The starting design is a 123-residue nanobody (VHH) that sits against a cyanophage baseplate Pam3 plug gp18 domain-containing protein from Kingella. Its CDR2 and the adjoining framework run along a target strand, while CDR3 reaches the target's N-terminal loop and a nearby helix.

Target: MLALTLADANDFVIEAELDGAEYALHFAWNDENSYWALGLENADGVMQFEGLRICPNVDILAGLRYLDVPQGVLFCDGEPDRMAFVDERAQMIYAGADDVFV

Starting nanobody: QVQLQESGGGLVQAGGSLRLSCAASERIIKTYSIGWFRQAPGREREFLAQIDSDGKIKYYAESVKDRTTISRDNAKNTVYLEMNNLNADDTGIYFCAAQESGSAFRLENVDYWGQGTQVTVSS

Every structure and every verdict on binding here comes from computation, with nothing measured. Residues are numbered sequentially along each chain.

The binder's Lys58 and Tyr60 pair backbone to backbone with target Glu15 and Val13, and its Lys65 forms a salt bridge with that same glutamate. Binder Ile57 rests on target Leu2, and binder Tyr59 covers target Thr5 and Ile14. In CDR3, Phe105 touches target Ala7, and Arg106 forms a salt bridge with target Asp8. Each step is made on, and compared with, the best design so far, which I call the reference.

Step 1 makes one edit to the binder, Y59R, and predicted binding declines. The tyrosine lies against target Thr5 and Ile14 and hydrogen-bonds to the Thr5 backbone. The arginine variant cannot be placed reliably, so it is only a guess that this partly nonpolar patch dislikes charge.

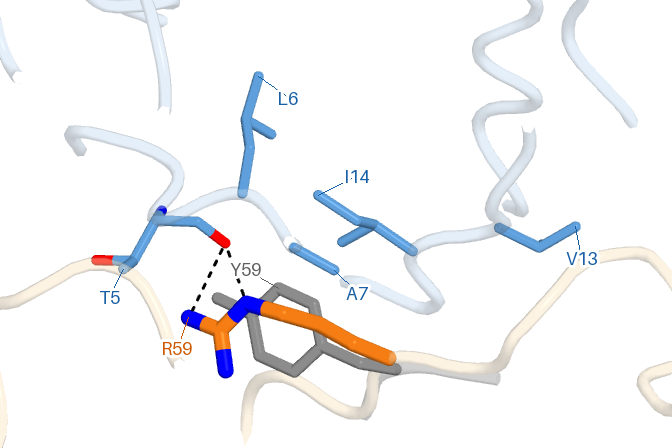
Y59R near target Thr5 and Ile14, with the old side chain gray, the new one orange and target residues blue. The close-ups each come from a single predicted structure, whose polar contacts are dashed; the description keeps to bonds found in a majority of the models.

Step 2 brings us to S103T+F105Y, which leaves predicted binding about where it is. Binder residue 103 only grazes target Thr5 either way. Tyr105 keeps the contact with target Ala7, reaches Thr5 and makes a backbone hydrogen bond with Asp8. These additions bring no clear gain, and the starting design remains the reference.

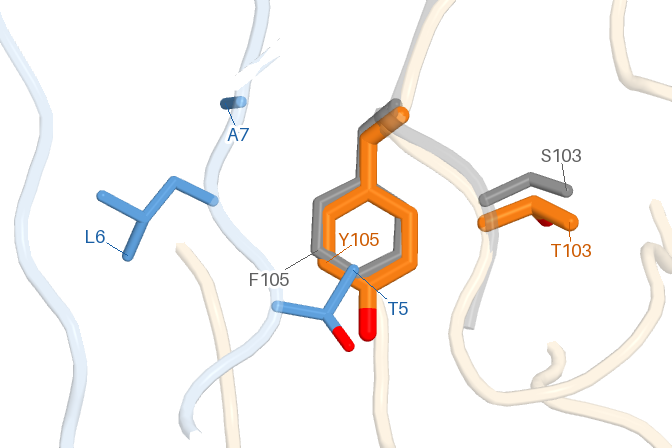
S103T+F105Y beside target Thr5, Leu6 and Ala7.

Step 3 checks I57L+F105S, and predicted affinity is sharply up. Leu57 trades the isoleucine's contact with target Leu2 for Leu4 and Ala16. Ser105 gives up the ring's contact with target Ala7 and hydrogen-bonds to the Asp8 backbone. Its neighbours adjust too: binder Ser103 engages target Leu6 and Ala7, while binder Ala104 leaves target Val86 to pair with the Asp8 backbone. Leucine may fit better, and removing the ring may let CDR3 settle closer, but the two effects cannot be separated. Both edits enter the reference.

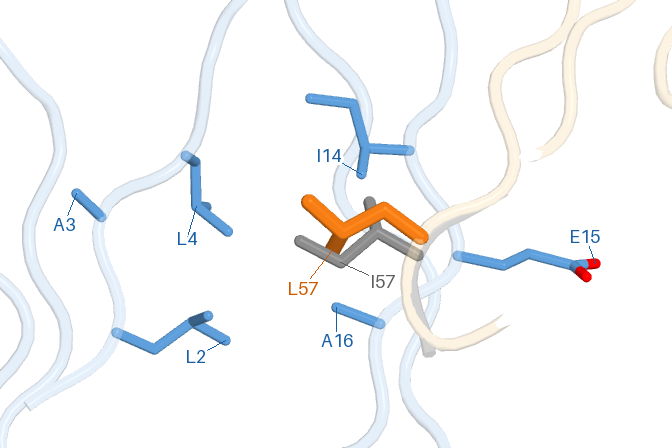
I57L among target Leu2, Leu4 and Ala16.

Assessed in step 4, R106H is predicted to fall far short of the reference. Arginine lies across target Asp8 and Val86 and pairs with the aspartate's charge. Histidine still touches and hydrogen-bonds to Asp8, but it is shorter and mostly neutral. The missing salt bridge is the likely cost.

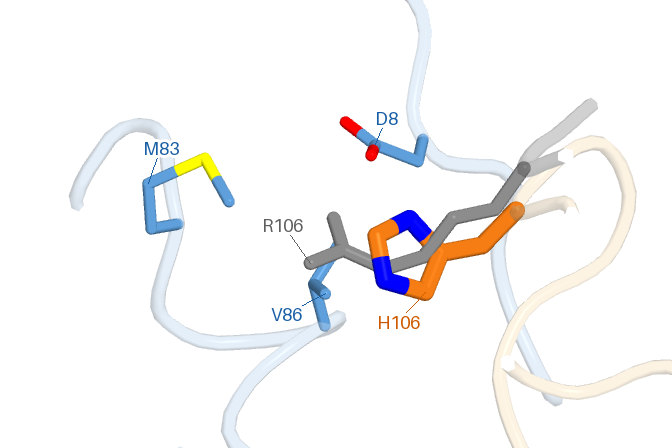
R106H with target Asp8, Met83 and Val86.

Step 5 introduces Y59V, and the outcome is a large improvement in predicted binding. Valine keeps the packing against target Thr5 and Ile14, though the tyrosine's hydrogen bond goes, as does the one from binder Ser103 to target Leu6. Meanwhile binder Asp52 gains a hydrogen bond to target Thr5, and binder Lys56 and Leu57 pick up packing against target Glu17 and Leu2, respectively. A compact nonpolar side chain seems to let the whole CDR2 seat better. Val59 is carried forward.

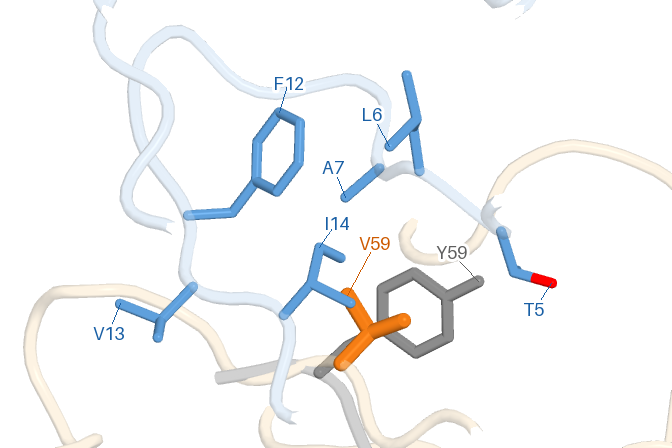
Y59V facing target Thr5 and Ile14.

Let's take V59Y+S103L as step 6: it badly hurts predicted binding. Leu103 spreads beyond the serine's contact with target Ala7 to Leu6, Asp8, Phe85 and Val86. Tyr59 recovers its bond to the target Thr5 backbone, but binder Asp52 and Leu57 lose their hold on that residue. Undoing step 5 could explain the drop, and the added leucine packing does not rescue it.

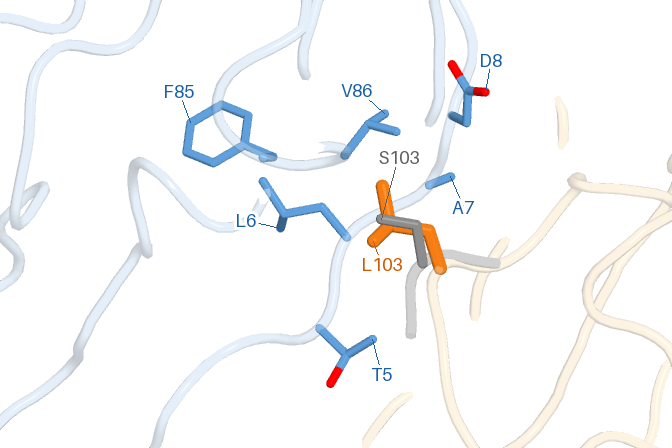
S103L between target Leu6, Ala7, Phe85 and Val86.

The check on K56R in step 7 shows essentially flat predicted affinity. Both side chains allow backbone pairing with target Glu17, and arginine also reaches target Leu2. The backbone may be what counts here, and the reference keeps its lysine.

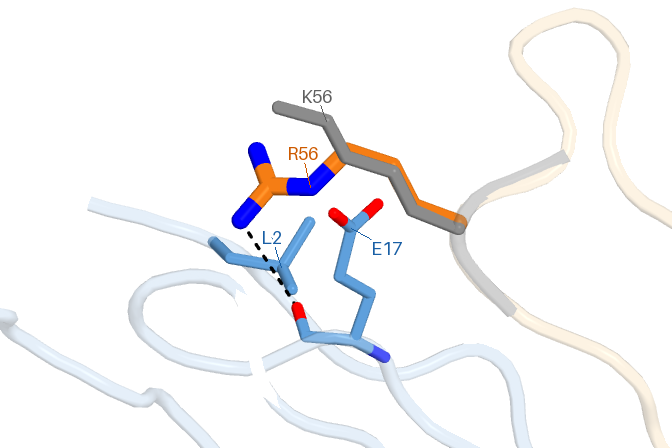
K56R next to target Leu2 and Glu17.

Step 8 assesses K58R, and the binder is predicted to perform like the reference. Arginine preserves the backbone pairing and packing with target Glu15 and adds salt bridges to Glu15 and Glu22. Surface ion pairs often barely repay the cost of shedding water, which may apply here. The edit is not kept.

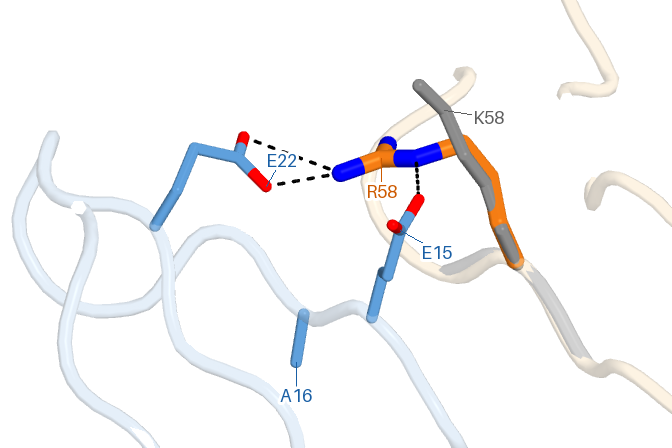
K58R with target Glu15, Ala16 and Glu22.

In step 9 the edit is S105T, and the result is a decline in predicted binding. In place of serine's bond to the target Asp8 backbone, threonine pairs its own backbone with Leu6 and Asp8 and touches Ala7. However, binder Ala104 loses its bond to target Leu6, and binder Asp52 its bond to target Thr5. The extra methyl group apparently shifts the loop into a less favorable arrangement.

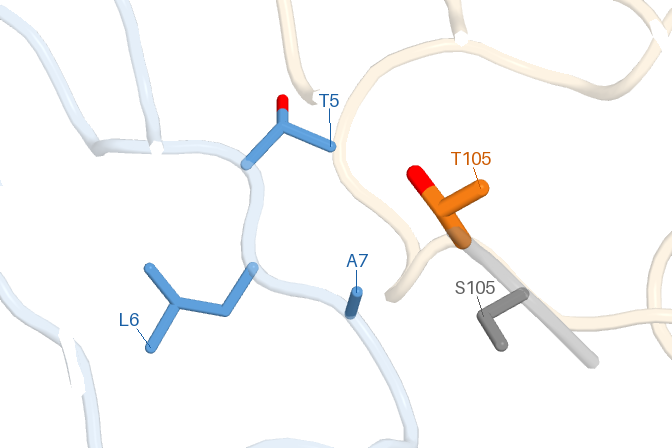
S105T near target Thr5, Leu6 and Ala7, with the old binder laid onto the new pose.

Turning to step 10, D52N+V59Y does heavy damage to predicted binding. Asn52 has no lasting contact to replace the aspartate's bond to target Thr5. Tyr59 again bonds to that residue's backbone, while binder Leu57 comes away from target Leu2 and Thr5. As in step 6, the returning ring is a sufficient suspect.

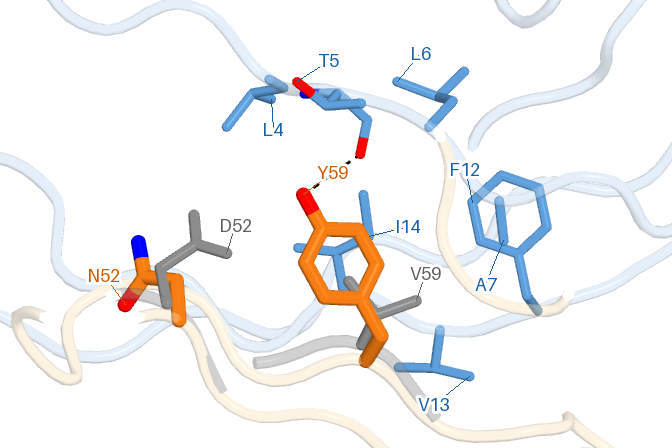
D52N+V59Y around target Thr5, Leu6 and Ile14.

Step 11 checks D52N+S103L, and predicted affinity is down. Asn52 again drops the bond to target Thr5, and Leu103 again spans the target's loop and helix. With Val59 retained, the loss is milder than in steps 6 and 10, though neither edit can be blamed individually.

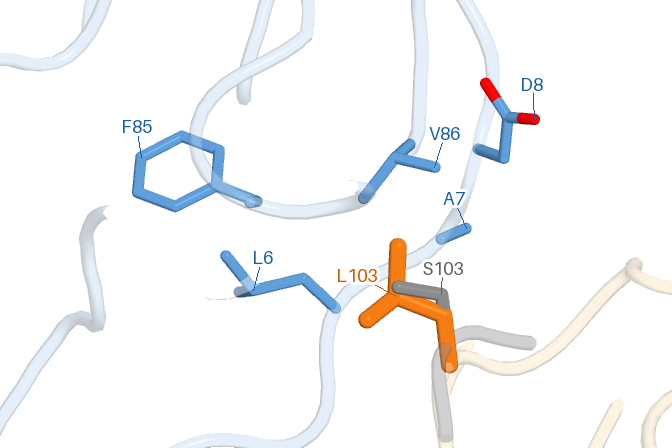
S103L against target Ala7, Asp8, Phe85 and Val86.

With L57T, assessed in step 12, the binder is expected to underperform the reference. Leucine by now contacts target Leu2, Leu4, Thr5 and Ala16, whereas threonine only skims the surface. It is probably too short and polar to fill this hydrophobic patch.

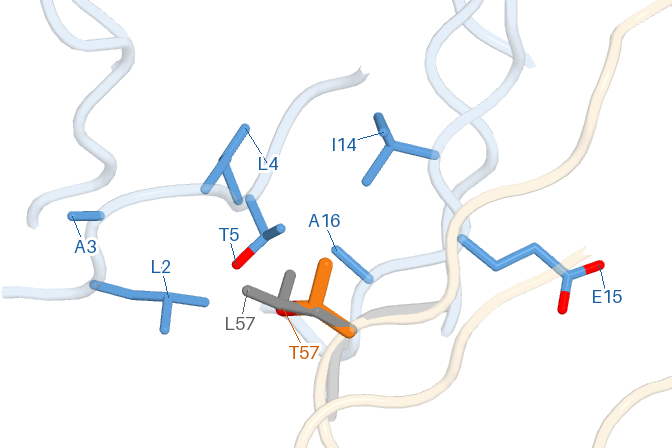
L57T among target Leu2, Leu4, Thr5 and Ala16.

Step 13 applies V59E+S103K, and predicted binding declines steeply. Glu59 keeps target Ile14 but shifts from Thr5 to Leu6 and Ala7, hydrogen-bonding to the Ala7 backbone. Lys103 loses the serine's packing on target Ala7 and makes only glancing contacts. Burying a charge at binder position 59 is plausibly costly, in line with step 1, but the lysine may contribute.

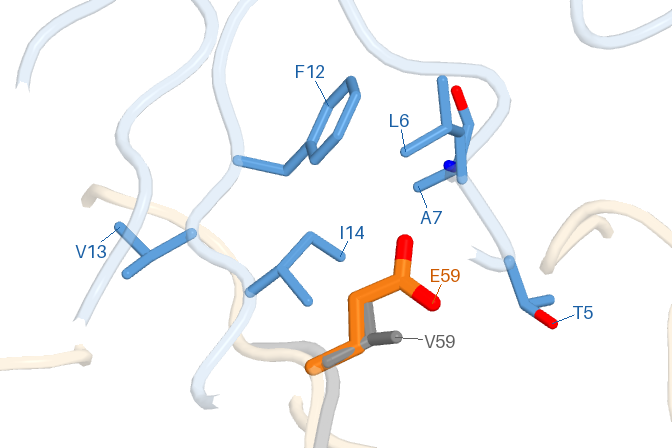
V59E beside target Leu6, Ala7 and Ile14.

Now consider D52V, step 14, which makes no real difference to predicted binding. Valine cannot reproduce the aspartate's hydrogen bond and merely brushes target Thr5, so that bond looks dispensable. Its loss in other steps may be more a symptom of altered seating than a cause. Asp52 stays.

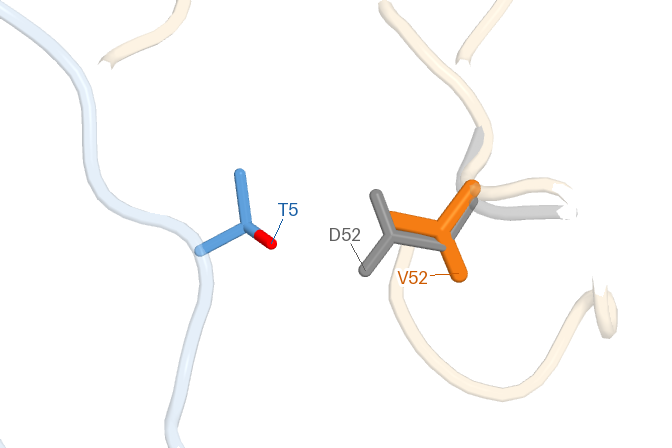
D52V next to target Thr5.

For A104N in step 15, the check shows predicted affinity far down. Alanine touches target Ala7 and pairs its backbone with Leu6 and Asp8. Asparagine instead bonds to the backbones of target Leu6 and Phe85, and the original pairing passes to binder Ser105. This slip in register resembles step 9 and suggests that the preferred arrangement needs small residues.

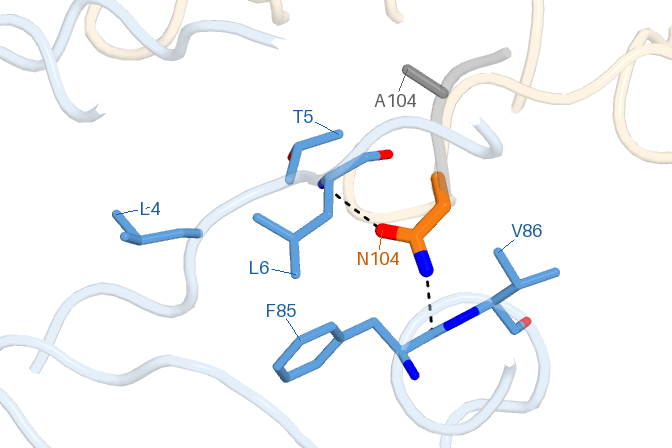
A104N near target Leu6 and Phe85, with the old binder laid onto the new pose.

Step 16 assesses D52G+L57W, and the binder is predicted to trail the reference badly. Gly52 has no steady contact. Trp57 keeps target Thr5 and Ala16 but loses Leu2 and Leu4, and binder Val59 comes off target Thr5. The indole may be too bulky, or glycine may loosen CDR2, and this pair does not tell us which.

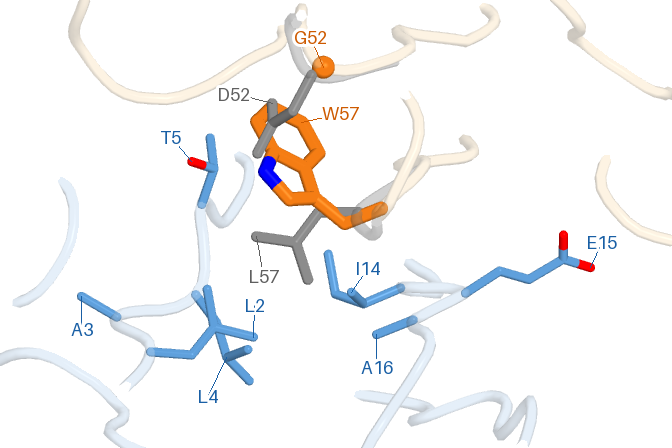
D52G+L57W by target Leu2, Leu4, Thr5 and Ala16.

The edit in step 17 is K58Y, and the outcome is a large drop in predicted binding. Tyrosine makes the same contacts with target Glu15 as lysine, so these don't explain it. Nearby, binder Tyr60 loses its hydrogen bond to Glu15, and binder Lys56 its packing on target Glu17. Since arginine is tolerated, positive charge beside this acidic strand may matter.

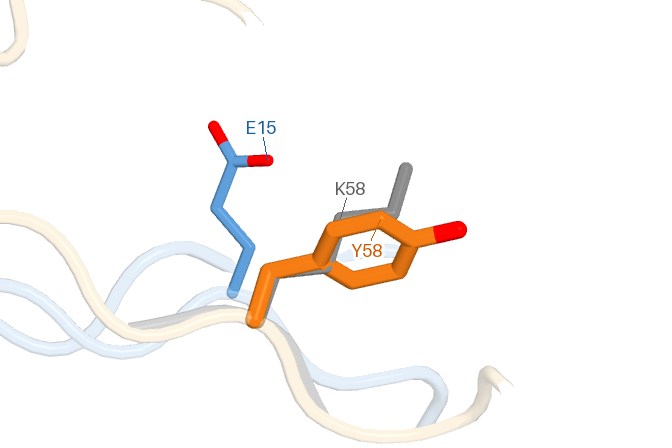
K58Y alongside target Glu15.

Let's look at R106Y in step 18, which greatly weakens predicted binding. Tyrosine still lies against target Asp8 and Val86, but the salt bridge is gone, and contacts gained elsewhere come with losses in CDR2. Together with the histidine result, this suggests that packing cannot substitute for the charge.

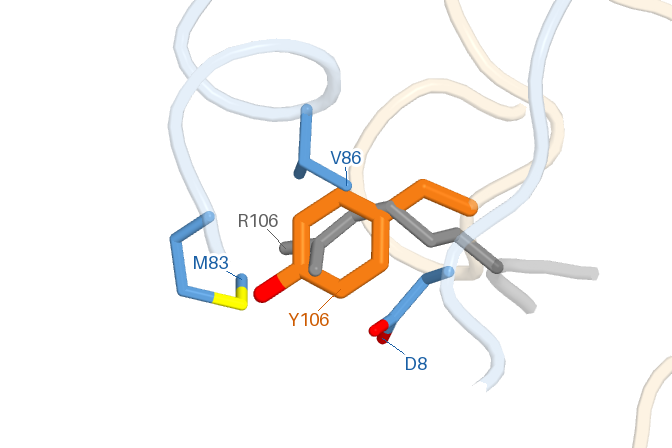
R106Y facing target Asp8, Met83 and Val86.

Step 19 checks L57S+S103T, and predicted affinity is sharply down. Thr103 adds target Leu6 and Val86 to the Ala7 contact, but Ser57 surrenders the leucine's hydrophobic packing and hardly reaches the target. Step 12 makes position 57 the likelier cause, although the serine is not tested alone.

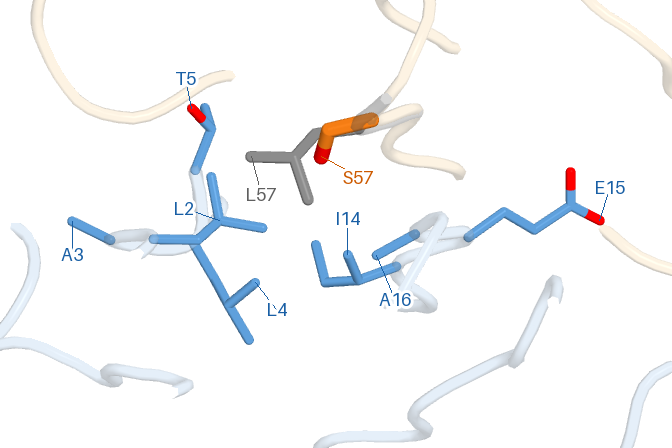
L57S among target Leu2, Leu4, Ile14 and Ala16.

The best design overall is the one from step 5, which carries I57L+Y59V+F105S. It is predicted to bind far better than the start, and its interface is modelled with confidence.

Final nanobody: QVQLQESGGGLVQAGGSLRLSCAASERIIKTYSIGWFRQAPGREREFLAQIDSDGKLKVYAESVKDRTTISRDNAKNTVYLEMNNLNADDTGIYFCAAQESGSASRLENVDYWGQGTQVTVSS

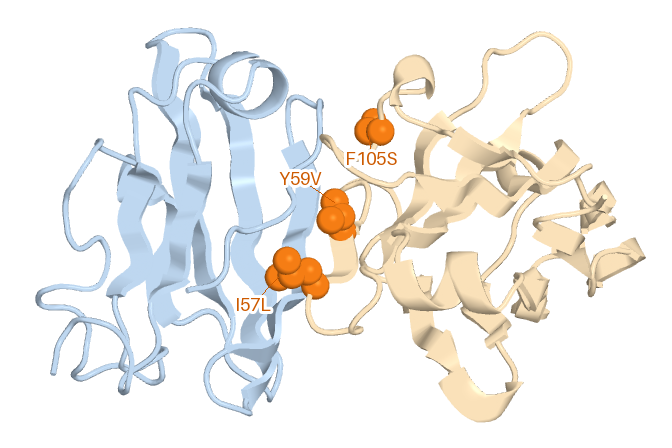
The final complex, with the target pale blue, the binder pale orange and the side chains changed from the start as orange spheres.

For this target, the predictions favor a binder that pairs backbones in two places. Binder Lys56, Lys58 and Tyr60 follow the target strand at Glu17, Glu15 and Val13, while binder Ala104 meets the target loop at Leu6 and Asp8. Along the strand, they favor leucine at binder position 57 to cover the hydrophobic patch, and a compact nonpolar residue such as valine at 59. In CDR3, the small residues Ser103, Ala104 and Ser105 do best.

The target's acidic residues appear to call for positive partners: Arg106 for target Asp8, and lysine or arginine at binder position 58 near target Glu15, where binder Lys65 also forms a salt bridge but goes untested. Binder positions 52 and 56 show some tolerance. The predictions argue against tyrosine or charge at 59, short polar residues at 57, larger side chains at 104 and 105, and removing the positive charge at 58 or 106. Extra contacts from one side chain seem to be worth little if they unseat its neighbours.